Client: My target is a DUF4019 domain-containing protein from Vibrio. The site mixes greasy side chains with polar groups and exposed backbone. How does a minibinder cover the former without leaving the latter short of hydrogen bonds?

The target is: MLNEQTATRLDVQQNDSLQWLKIVDLQHYQQSWEKASDYFQSQISQSDWVDAVSAVRSSIGELVSRDITMSKPVTPLSDAPEGEYNQCQYKSTFSQGEFIETVTLLKENGDWKVVGYFVK

The starting binder is: SLSGFALVFLAQAYGGRLFNFSPKNIRPGESDEETLDRVERKLRRERLPEDEIREIREDVREFLRAMRR

This is the structural model for those sequences.
Amino acid sequence: MLNEQTATRLDVQQNDSLQWLKIVDLQHYQQSWEKASDYFQSQISQSDWVDAVSAVRSSIGELVSRDITMSKPVTPLSDAPEGEYNQCQYKSTFSQGEFIETVTLLKENGDWKVVGYFVK
Amino acid sequence: SLSGFALVFLAQAYGGRLFNFSPKNIRPGESDEETLDRVERKLRRERLPEDEIREIREDVREFLRAMRR
Repeated sequence: MLNEQTATRLDVQQNDSLQWLKIVDLQHYQQSWEKASDYFQSQISQSDWVDAVSAVRSSIGELVSRDITMSKPVTPLSDAPEGEYNQCQYKSTFSQGEFIETVTLLKENGDWKVVGYFVK
Repeated sequence: SLSGFALVFLAQAYGGRLFNFSPKNIRPGESDEETLDRVERKLRRERLPEDEIREIREDVREFLRAMRR
């Protein structure tokens, strides 16, 4: 059962996920890397990220709609940093088809930052 | 196809547990199947259910294919 504090917290985490996705939707890929977590940045260079995410977005086309389907806390396996993680999933329609977008967030220094983006 | 692949950094929850996989997790000289077998052995040591292991294996396979184009 969600209470007001729980619902408010989930709304904030969902907003952080959507704010980051808007940067990607605008094709501001360098900025999306800059706004991601320190952990994310340690795992991939900015240039490699820009190459990878631009290739994905070019192949699936322009965003038509995005509907959240899940937002919940998740626990890392042993090889990821300890911390608070949340995962948001969306059913999204792009011009080339329908996809599931997954955005994973880590709380770093009090702020929710992206540590993963997955489209399938 | 979904060749525009998921992820430079595969971070997805399976059964409430986050699995991550990135280009740093690929060892030189390993084939895709060797990589998948190594991942599967790790997941069995972590005691994930078989259906989750199967799902993760397929997602990592798609990631590896996307990296090859």

Consultant: We can compare each set of binder swaps with the running best. All structures and effects on binding here are a prediction model's plausible guesses, not measurements.

Client: Take arginine 17 to serine. The arginine rests against the target's Leu77.

Consultant: Predicted affinity is essentially unchanged. Serine still touches Leu77, so the long charged side chain seems dispensable. The start remains the running best.

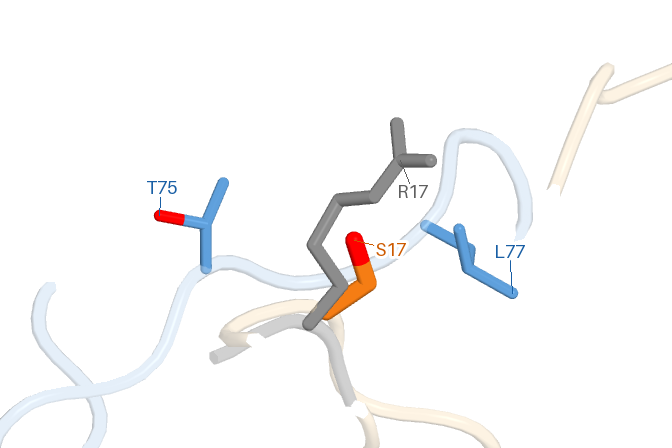
Arginine 17 to serine near the target's Thr75 and Leu77, with the old side chain gray, the new orange and target residues blue. Here and below, any dashes link polar atoms that lie close in one sampled model; some don't hold up in repeat predictions, and the text doesn't count them.

Client: What about glutamate 55 to methionine? The glutamate grazes the target's Lys120.

Consultant: The calculation is indifferent. Methionine finds no lasting partner, but there is little contact to lose. Glutamate stays.

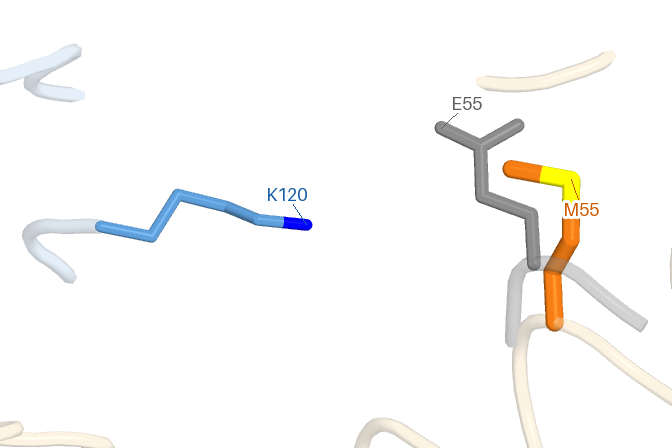
Glutamate 55 to methionine beside the target's Lys120.

Client: Next, glycine 4 to proline and leucine 7 to valine. Only the leucine has steady contacts, with the target's Tyr117 and Phe118.

Consultant: The modelled interaction is about as strong, and neither swap is kept. Proline makes no steady contact and valine merely brushes Tyr117, suggesting that leucine's bulk is not essential.

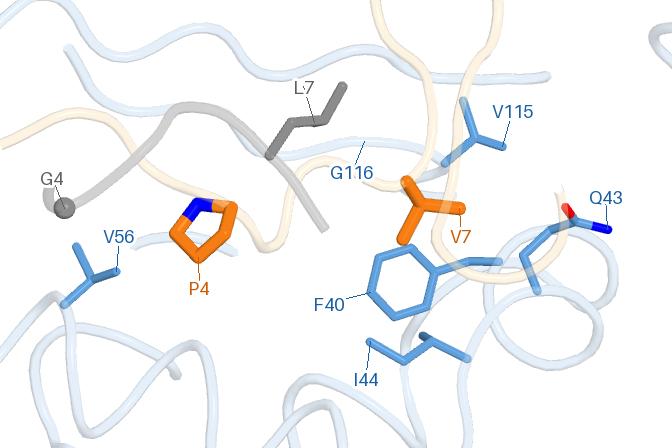
Leucine 7 to valine and glycine 4 to proline, with the old binder overlaid on the new pose, near the target's Phe40, Ile44 and Val56.

Client: And phenylalanine 5 to leucine, leucine 7 to alanine and asparagine 20 to methionine? On the target, the phenylalanine skims Val56 and Val119, the leucine meets Tyr117 and Phe118, and the asparagine hydrogen-bonds to Tyr39.

Consultant: Predicted affinity increases, making this the running best. Leu5 grazes Val119, Ala7 still meets Phe118, and Met20 lies against Tyr39 and Val115. Nonpolar packing may suit that patch better than an exposed hydrogen bond, though the swaps share the credit.

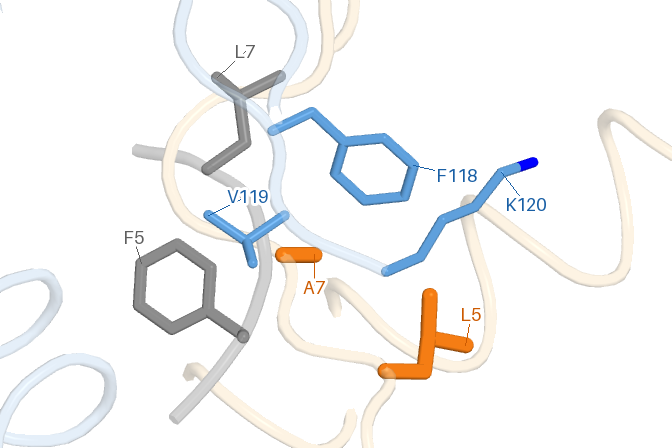
Phenylalanine 5 to leucine and leucine 7 to alanine, with the old binder overlaid on the new pose, near the target's Phe118 and Val119.

Client: Now leucine 2 to asparagine and phenylalanine 9 to methionine. The leucine now has no steady partner; the ring contacts the target's Phe40, Gln43, Val115 and Gly116.

Consultant: The pair is favored by the calculation and carried forward. Asn2 stays unengaged. Met9 keeps Phe40 and Gln43, reaches the target's Ile44 and Trp49, and forms a backbone hydrogen bond with Tyr117. A flexible chain may fit this hydrophobic hollow better, although that swap is not isolated.

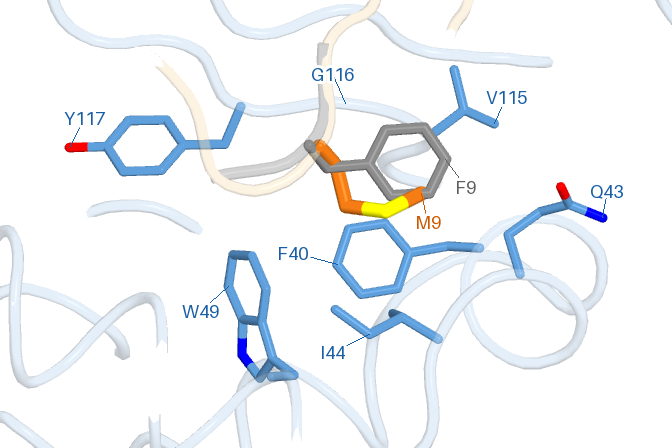
Phenylalanine 9 to methionine among the target's Phe40, Gln43, Ile44, Trp49 and Tyr117.

Client: How about glutamine 12 to phenylalanine with leucine 43 to phenylalanine? The glutamine lightly touches the target's Gln87, Gln89, Thr102, Phe118 and Lys120; the leucine, its Leu77.

Consultant: Predicted affinity is lower, so both are dropped. Neither ring settles against the target, and the binder's Glu46 loses its hydrogen bond to the target's Ser78. The largely polar surroundings of position 12 may suit an amide better.

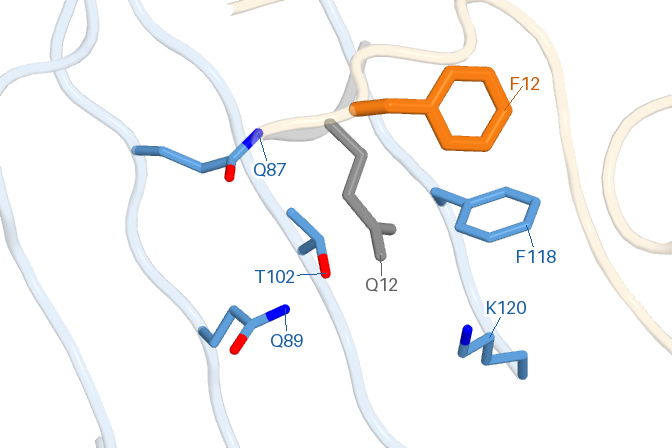
Glutamine 12 to phenylalanine near the target's Gln87, Gln89 and Thr102.

Client: Consider leucine 10 to isoleucine, phenylalanine 19 to serine and glutamate 46 to tryptophan. These residues engage the target's Phe118, Leu77 and Ser78, respectively.

Consultant: The set is strongly disfavored by the calculation and discarded. No reliable binding arrangement emerges. Losing both aromatic cover for Leu77 and the hydrogen bond to Ser78 could be responsible, but that is conjecture.

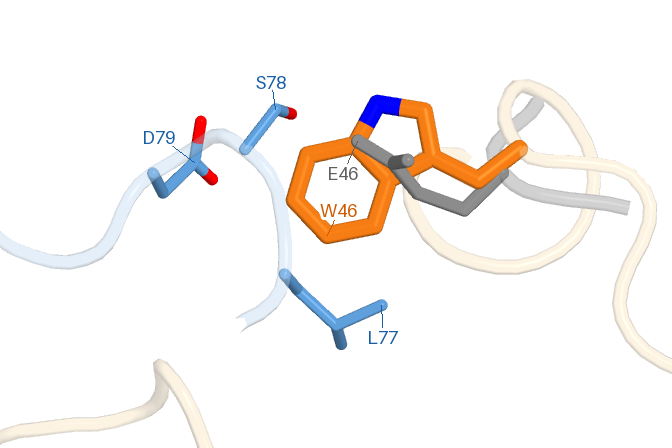
Glutamate 46 to tryptophan, overlaid on the earlier design's pose, near the target's Leu77, Ser78 and Asp79.

Client: What of leucine 18 to tyrosine alone? The leucine nestles among the target's Val74, Pro76, Tyr85 and Thr104, while its backbone pairs with Thr75 and Leu77.

Consultant: The modelled interaction gets weaker, so leucine stays. Tyrosine preserves the pairing and hydrogen-bonds to the target's Val115 backbone, but gives up Val74 and Pro76. The binder's Met9 also loses its backbone bond to Tyr117. The larger ring probably nudges the binder out of its seat.

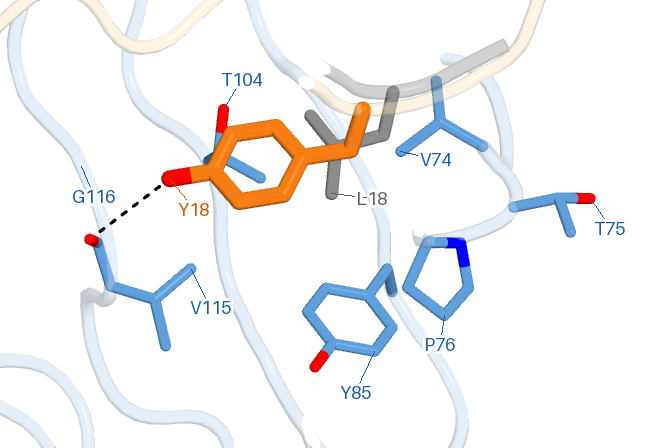
Leucine 18 to tyrosine among the target's Val74, Pro76, Tyr85, Thr104 and Val115.

Client: And lysine 42 to tyrosine? The lysine forms a salt bridge with the target's Asp79.

Consultant: This swap is expected to enhance affinity and joins the running best. Tyrosine lies against the target's Leu77 and Asp79 and hydrogen-bonds to the backbone of Ser78 and Asp79. Covering the loop while satisfying its backbone plausibly outweighs a salt bridge exposed to water.

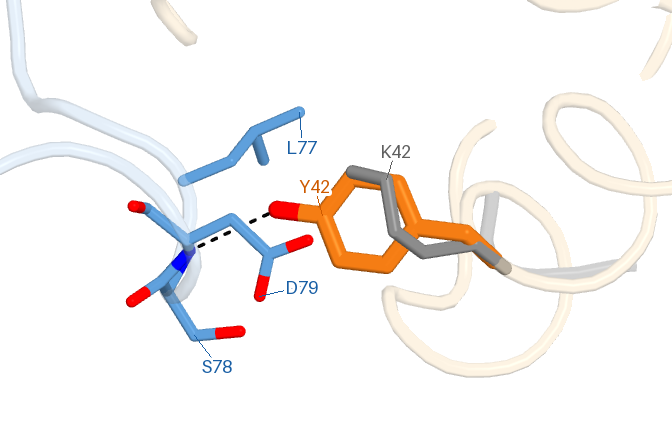
Lysine 42 to tyrosine at the target's Leu77, Ser78 and Asp79.

Client: Next, methionine 9 to histidine, glutamine 12 to proline and proline 23 to phenylalanine. On the target, the methionine fills the hollow by Phe40 and Trp49, the glutamine now hydrogen-bonds to Thr102, and the proline touches Ile44.

Consultant: Predicted affinity decreases sharply, and none is kept. Phe23 still meets Ile44, but His9 shifts toward the target's Tyr39 and Val115, losing the Tyr117 backbone bond, and Pro12 only grazes Gln87. Histidine may be too polar for the hollow, and proline lacks the backbone NH a strand normally uses.

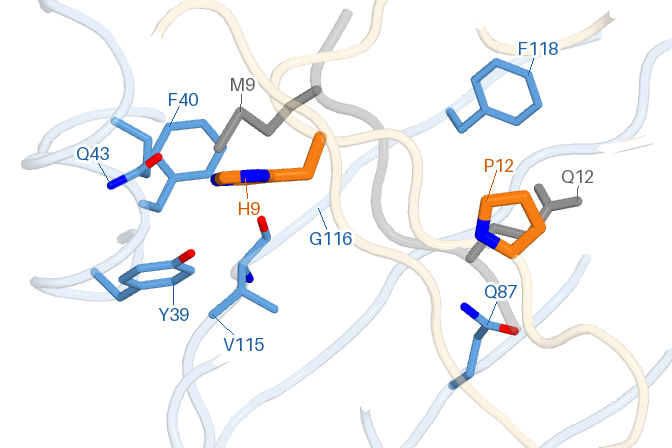
Methionine 9 to histidine and glutamine 12 to proline near the target's Tyr39, Phe40, Gln87 and Val115.

Client: Suppose we combine arginine 17 to leucine, leucine 18 to arginine and phenylalanine 19 to tyrosine. The outer residues touch the target's Leu77; the middle one sits by Val74 and Tyr85.

Consultant: Predicted affinity is much lower, with no trustworthy placement of the binder, so the running best stands. Putting a charge into leucine's nonpolar seat is a likely cause, though not a separable one.

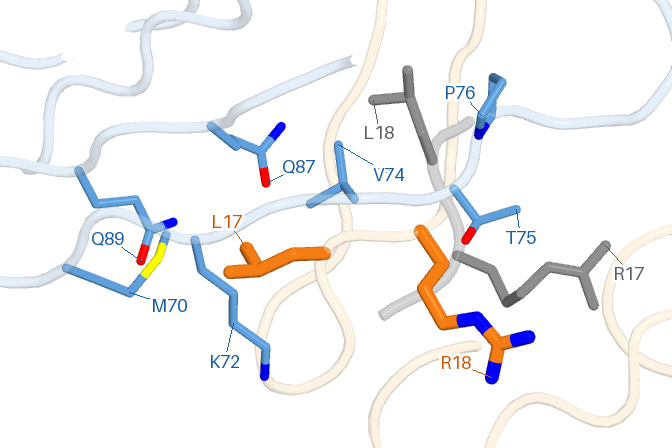
Leucine 18 to arginine and arginine 17 to leucine near the target's Val74, Thr75 and Pro76.

Client: Then alanine 6 to proline, methionine 9 to phenylalanine and tyrosine 42 to lysine? They contact the target's Val56, the Phe40 hollow and the Leu77 loop, respectively.

Consultant: This step is expected to reduce affinity and is set aside. Pro6 keeps Val56. Phe9 retains the Tyr117 backbone bond but misses Trp49, while Lys42 regains the salt bridge at the cost of the loop's backbone bonds. That fits the earlier preference for tyrosine.

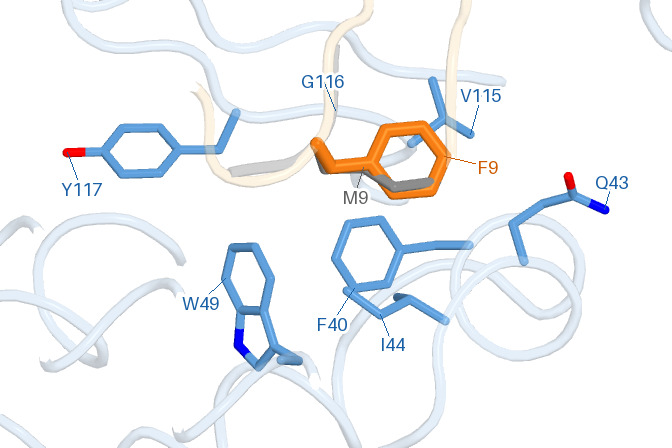
Methionine 9 to phenylalanine among the target's Phe40, Ile44, Trp49 and Tyr117.

Client: What about glutamate 62 to arginine and alanine 66 to phenylalanine? Neither has a steady target contact.

Consultant: The modelled interaction gets stronger, and both are carried forward. Phe66 covers the target's Ala52, Ala55 and Val56, and the binder's Arg69 gains a hydrogen bond to the target's Asp51 backbone. Arg62 sits near the like-charged Lys120, so the new hydrophobic contact is the likelier explanation.

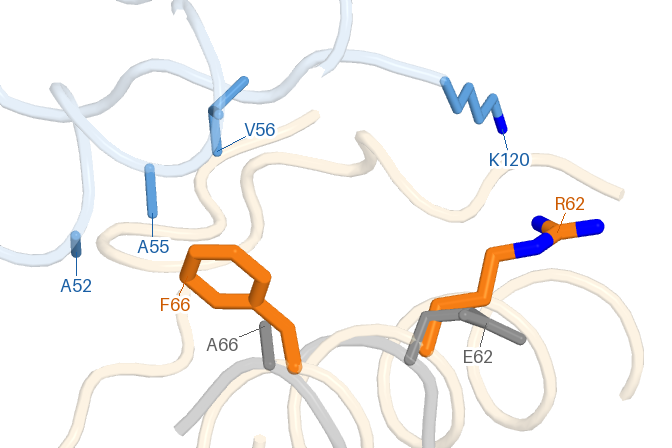
Alanine 66 to phenylalanine and glutamate 62 to arginine near the target's Ala52, Ala55, Val56 and Lys120.

Client: Now alanine 13 to glutamine, tyrosine 42 to asparagine and aspartate 59 to isoleucine. On the target, the alanine touches Val74 and bonds through its backbone to Gln87, the tyrosine holds the Leu77 loop, and the aspartate meets Phe118 and pairs with Lys120.

Consultant: Predicted affinity decreases greatly, so all are dropped. Gln13 and Asn42 disengage, and Ile59 keeps Phe118 without the salt bridge. The binder's Met9 and Ala11 lose backbone bonds too, suggesting that the whole strand loosens.

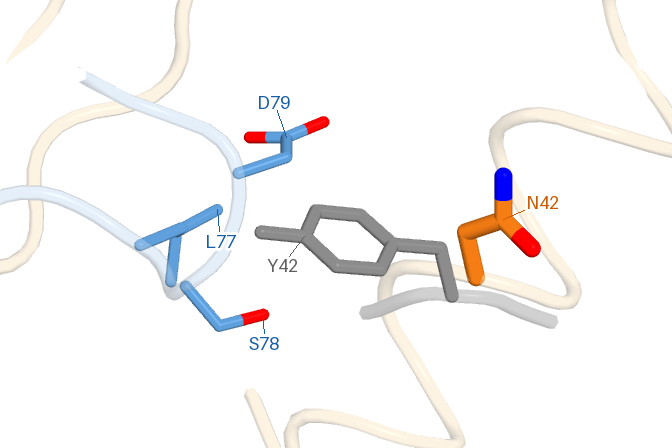
Tyrosine 42 to asparagine beside the target's Leu77, Ser78 and Asp79.

Client: How does leucine 5 to methionine fare? The leucine skims the target's Val56 and Val119.

Consultant: Predicted affinity holds level, and leucine stays. Methionine reaches the target's Ile60 and Phe99, but these peripheral contacts apparently add little.

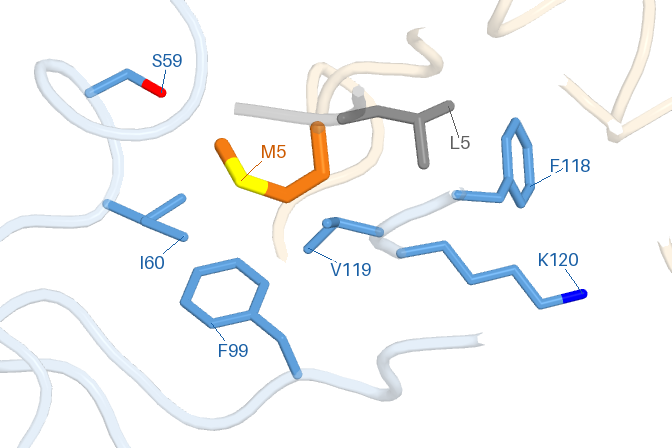
Leucine 5 to methionine near the target's Ile60, Phe99 and Val119.

Client: And glycine 4 to phenylalanine with glycine 16 to tryptophan? Gly4 has no steady partner; Gly16 pairs with the target's Thr75 backbone.

Consultant: The calculation heavily disfavors the pair and finds no dependable complex, so both glycines stay. The loop at position 16 may need glycine's backbone freedom, though either swap could be responsible.

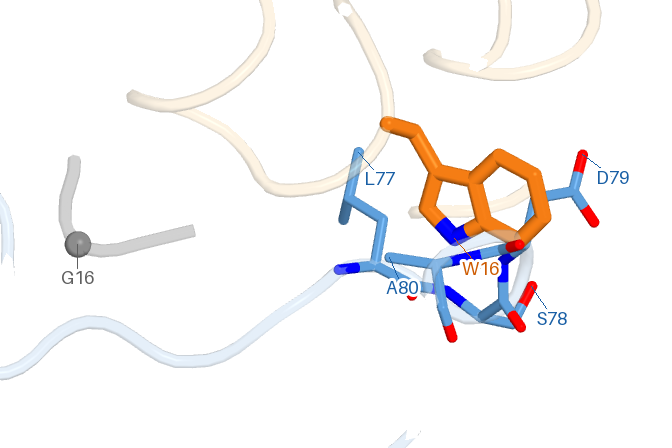
Glycine 16 to tryptophan, overlaid on the earlier design's pose, near the target's Leu77 to Ala80.

Client: Take asparagine 25 to serine, glutamate 52 to aspartate and isoleucine 56 to alanine. None holds a contact with the target.

Consultant: Predicted affinity is higher, and all are kept. The replacements also stay clear of the target. The binder's Ala11 gains the target's Val115 and its Arg17 loses Thr75, but the contacts do not really explain the gain.

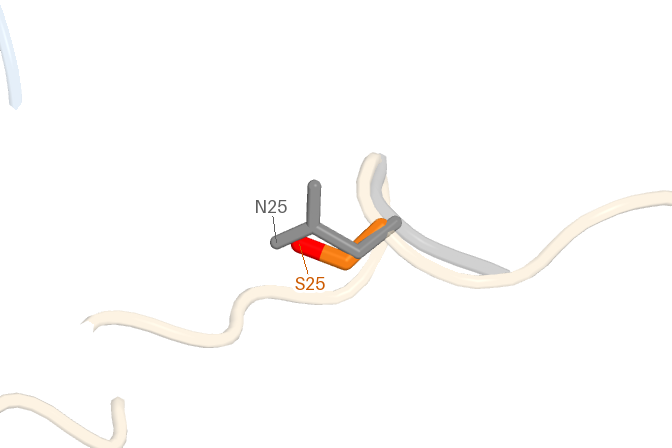
Asparagine 25 to serine, with no target residue near enough to draw.

Client: Which design comes out best overall?

Consultant: That one, with a confidently modelled interface and predicted affinity far above the start's.

Its sequence is: SNSGLAAVMLAQAYGGRLFMFSPKSIRPGESDEETLDRVERYLRRERLPEDDIREAREDVRRFLRFMRR

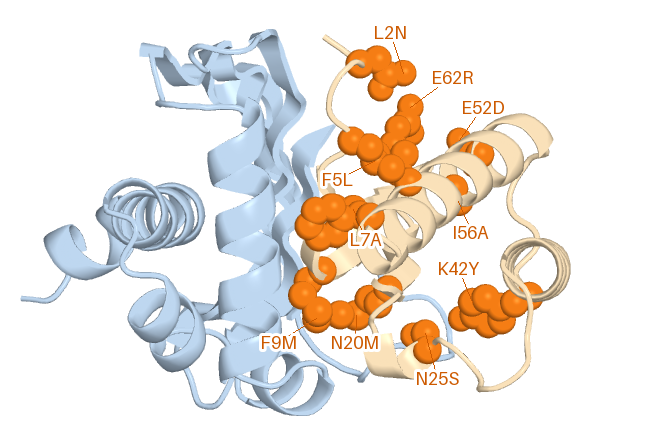
The final complex, with the target pale blue, the binder pale orange and side chains that differ from the start as orange spheres.

Client: So what does this target want?

Consultant: The predictions favor binder strands and an adjoining loop that hydrogen-bond to the target's backbone at Tyr117, Val119, Thr75 and Leu77, with well-fitted side chains alongside. The clearest preferences are leucine at binder position 18, against the target's Val74 and Tyr85, and tyrosine at 42, on its Leu77 to Asp79 loop.

With support only from combined swaps, they favor flexible, nonpolar methionine at 9 for the target's Phe40 and Trp49 and at 20 for Tyr39 and Val115, plus phenylalanine at 66 for Ala52 to Val56. They also lean toward keeping the binder's small Ala13 and Gly16, aromatic Phe19, and polar Gln12, Glu46 and Asp59, which engage the target's Thr102, Ser78 and Lys120, respectively.

They argue against tyrosine at 18 and, less certainly, against a charge there, histidine at 9, a ring at 12 or bulk at 16. An extra contact offers little if it unsettles the backbone pairing.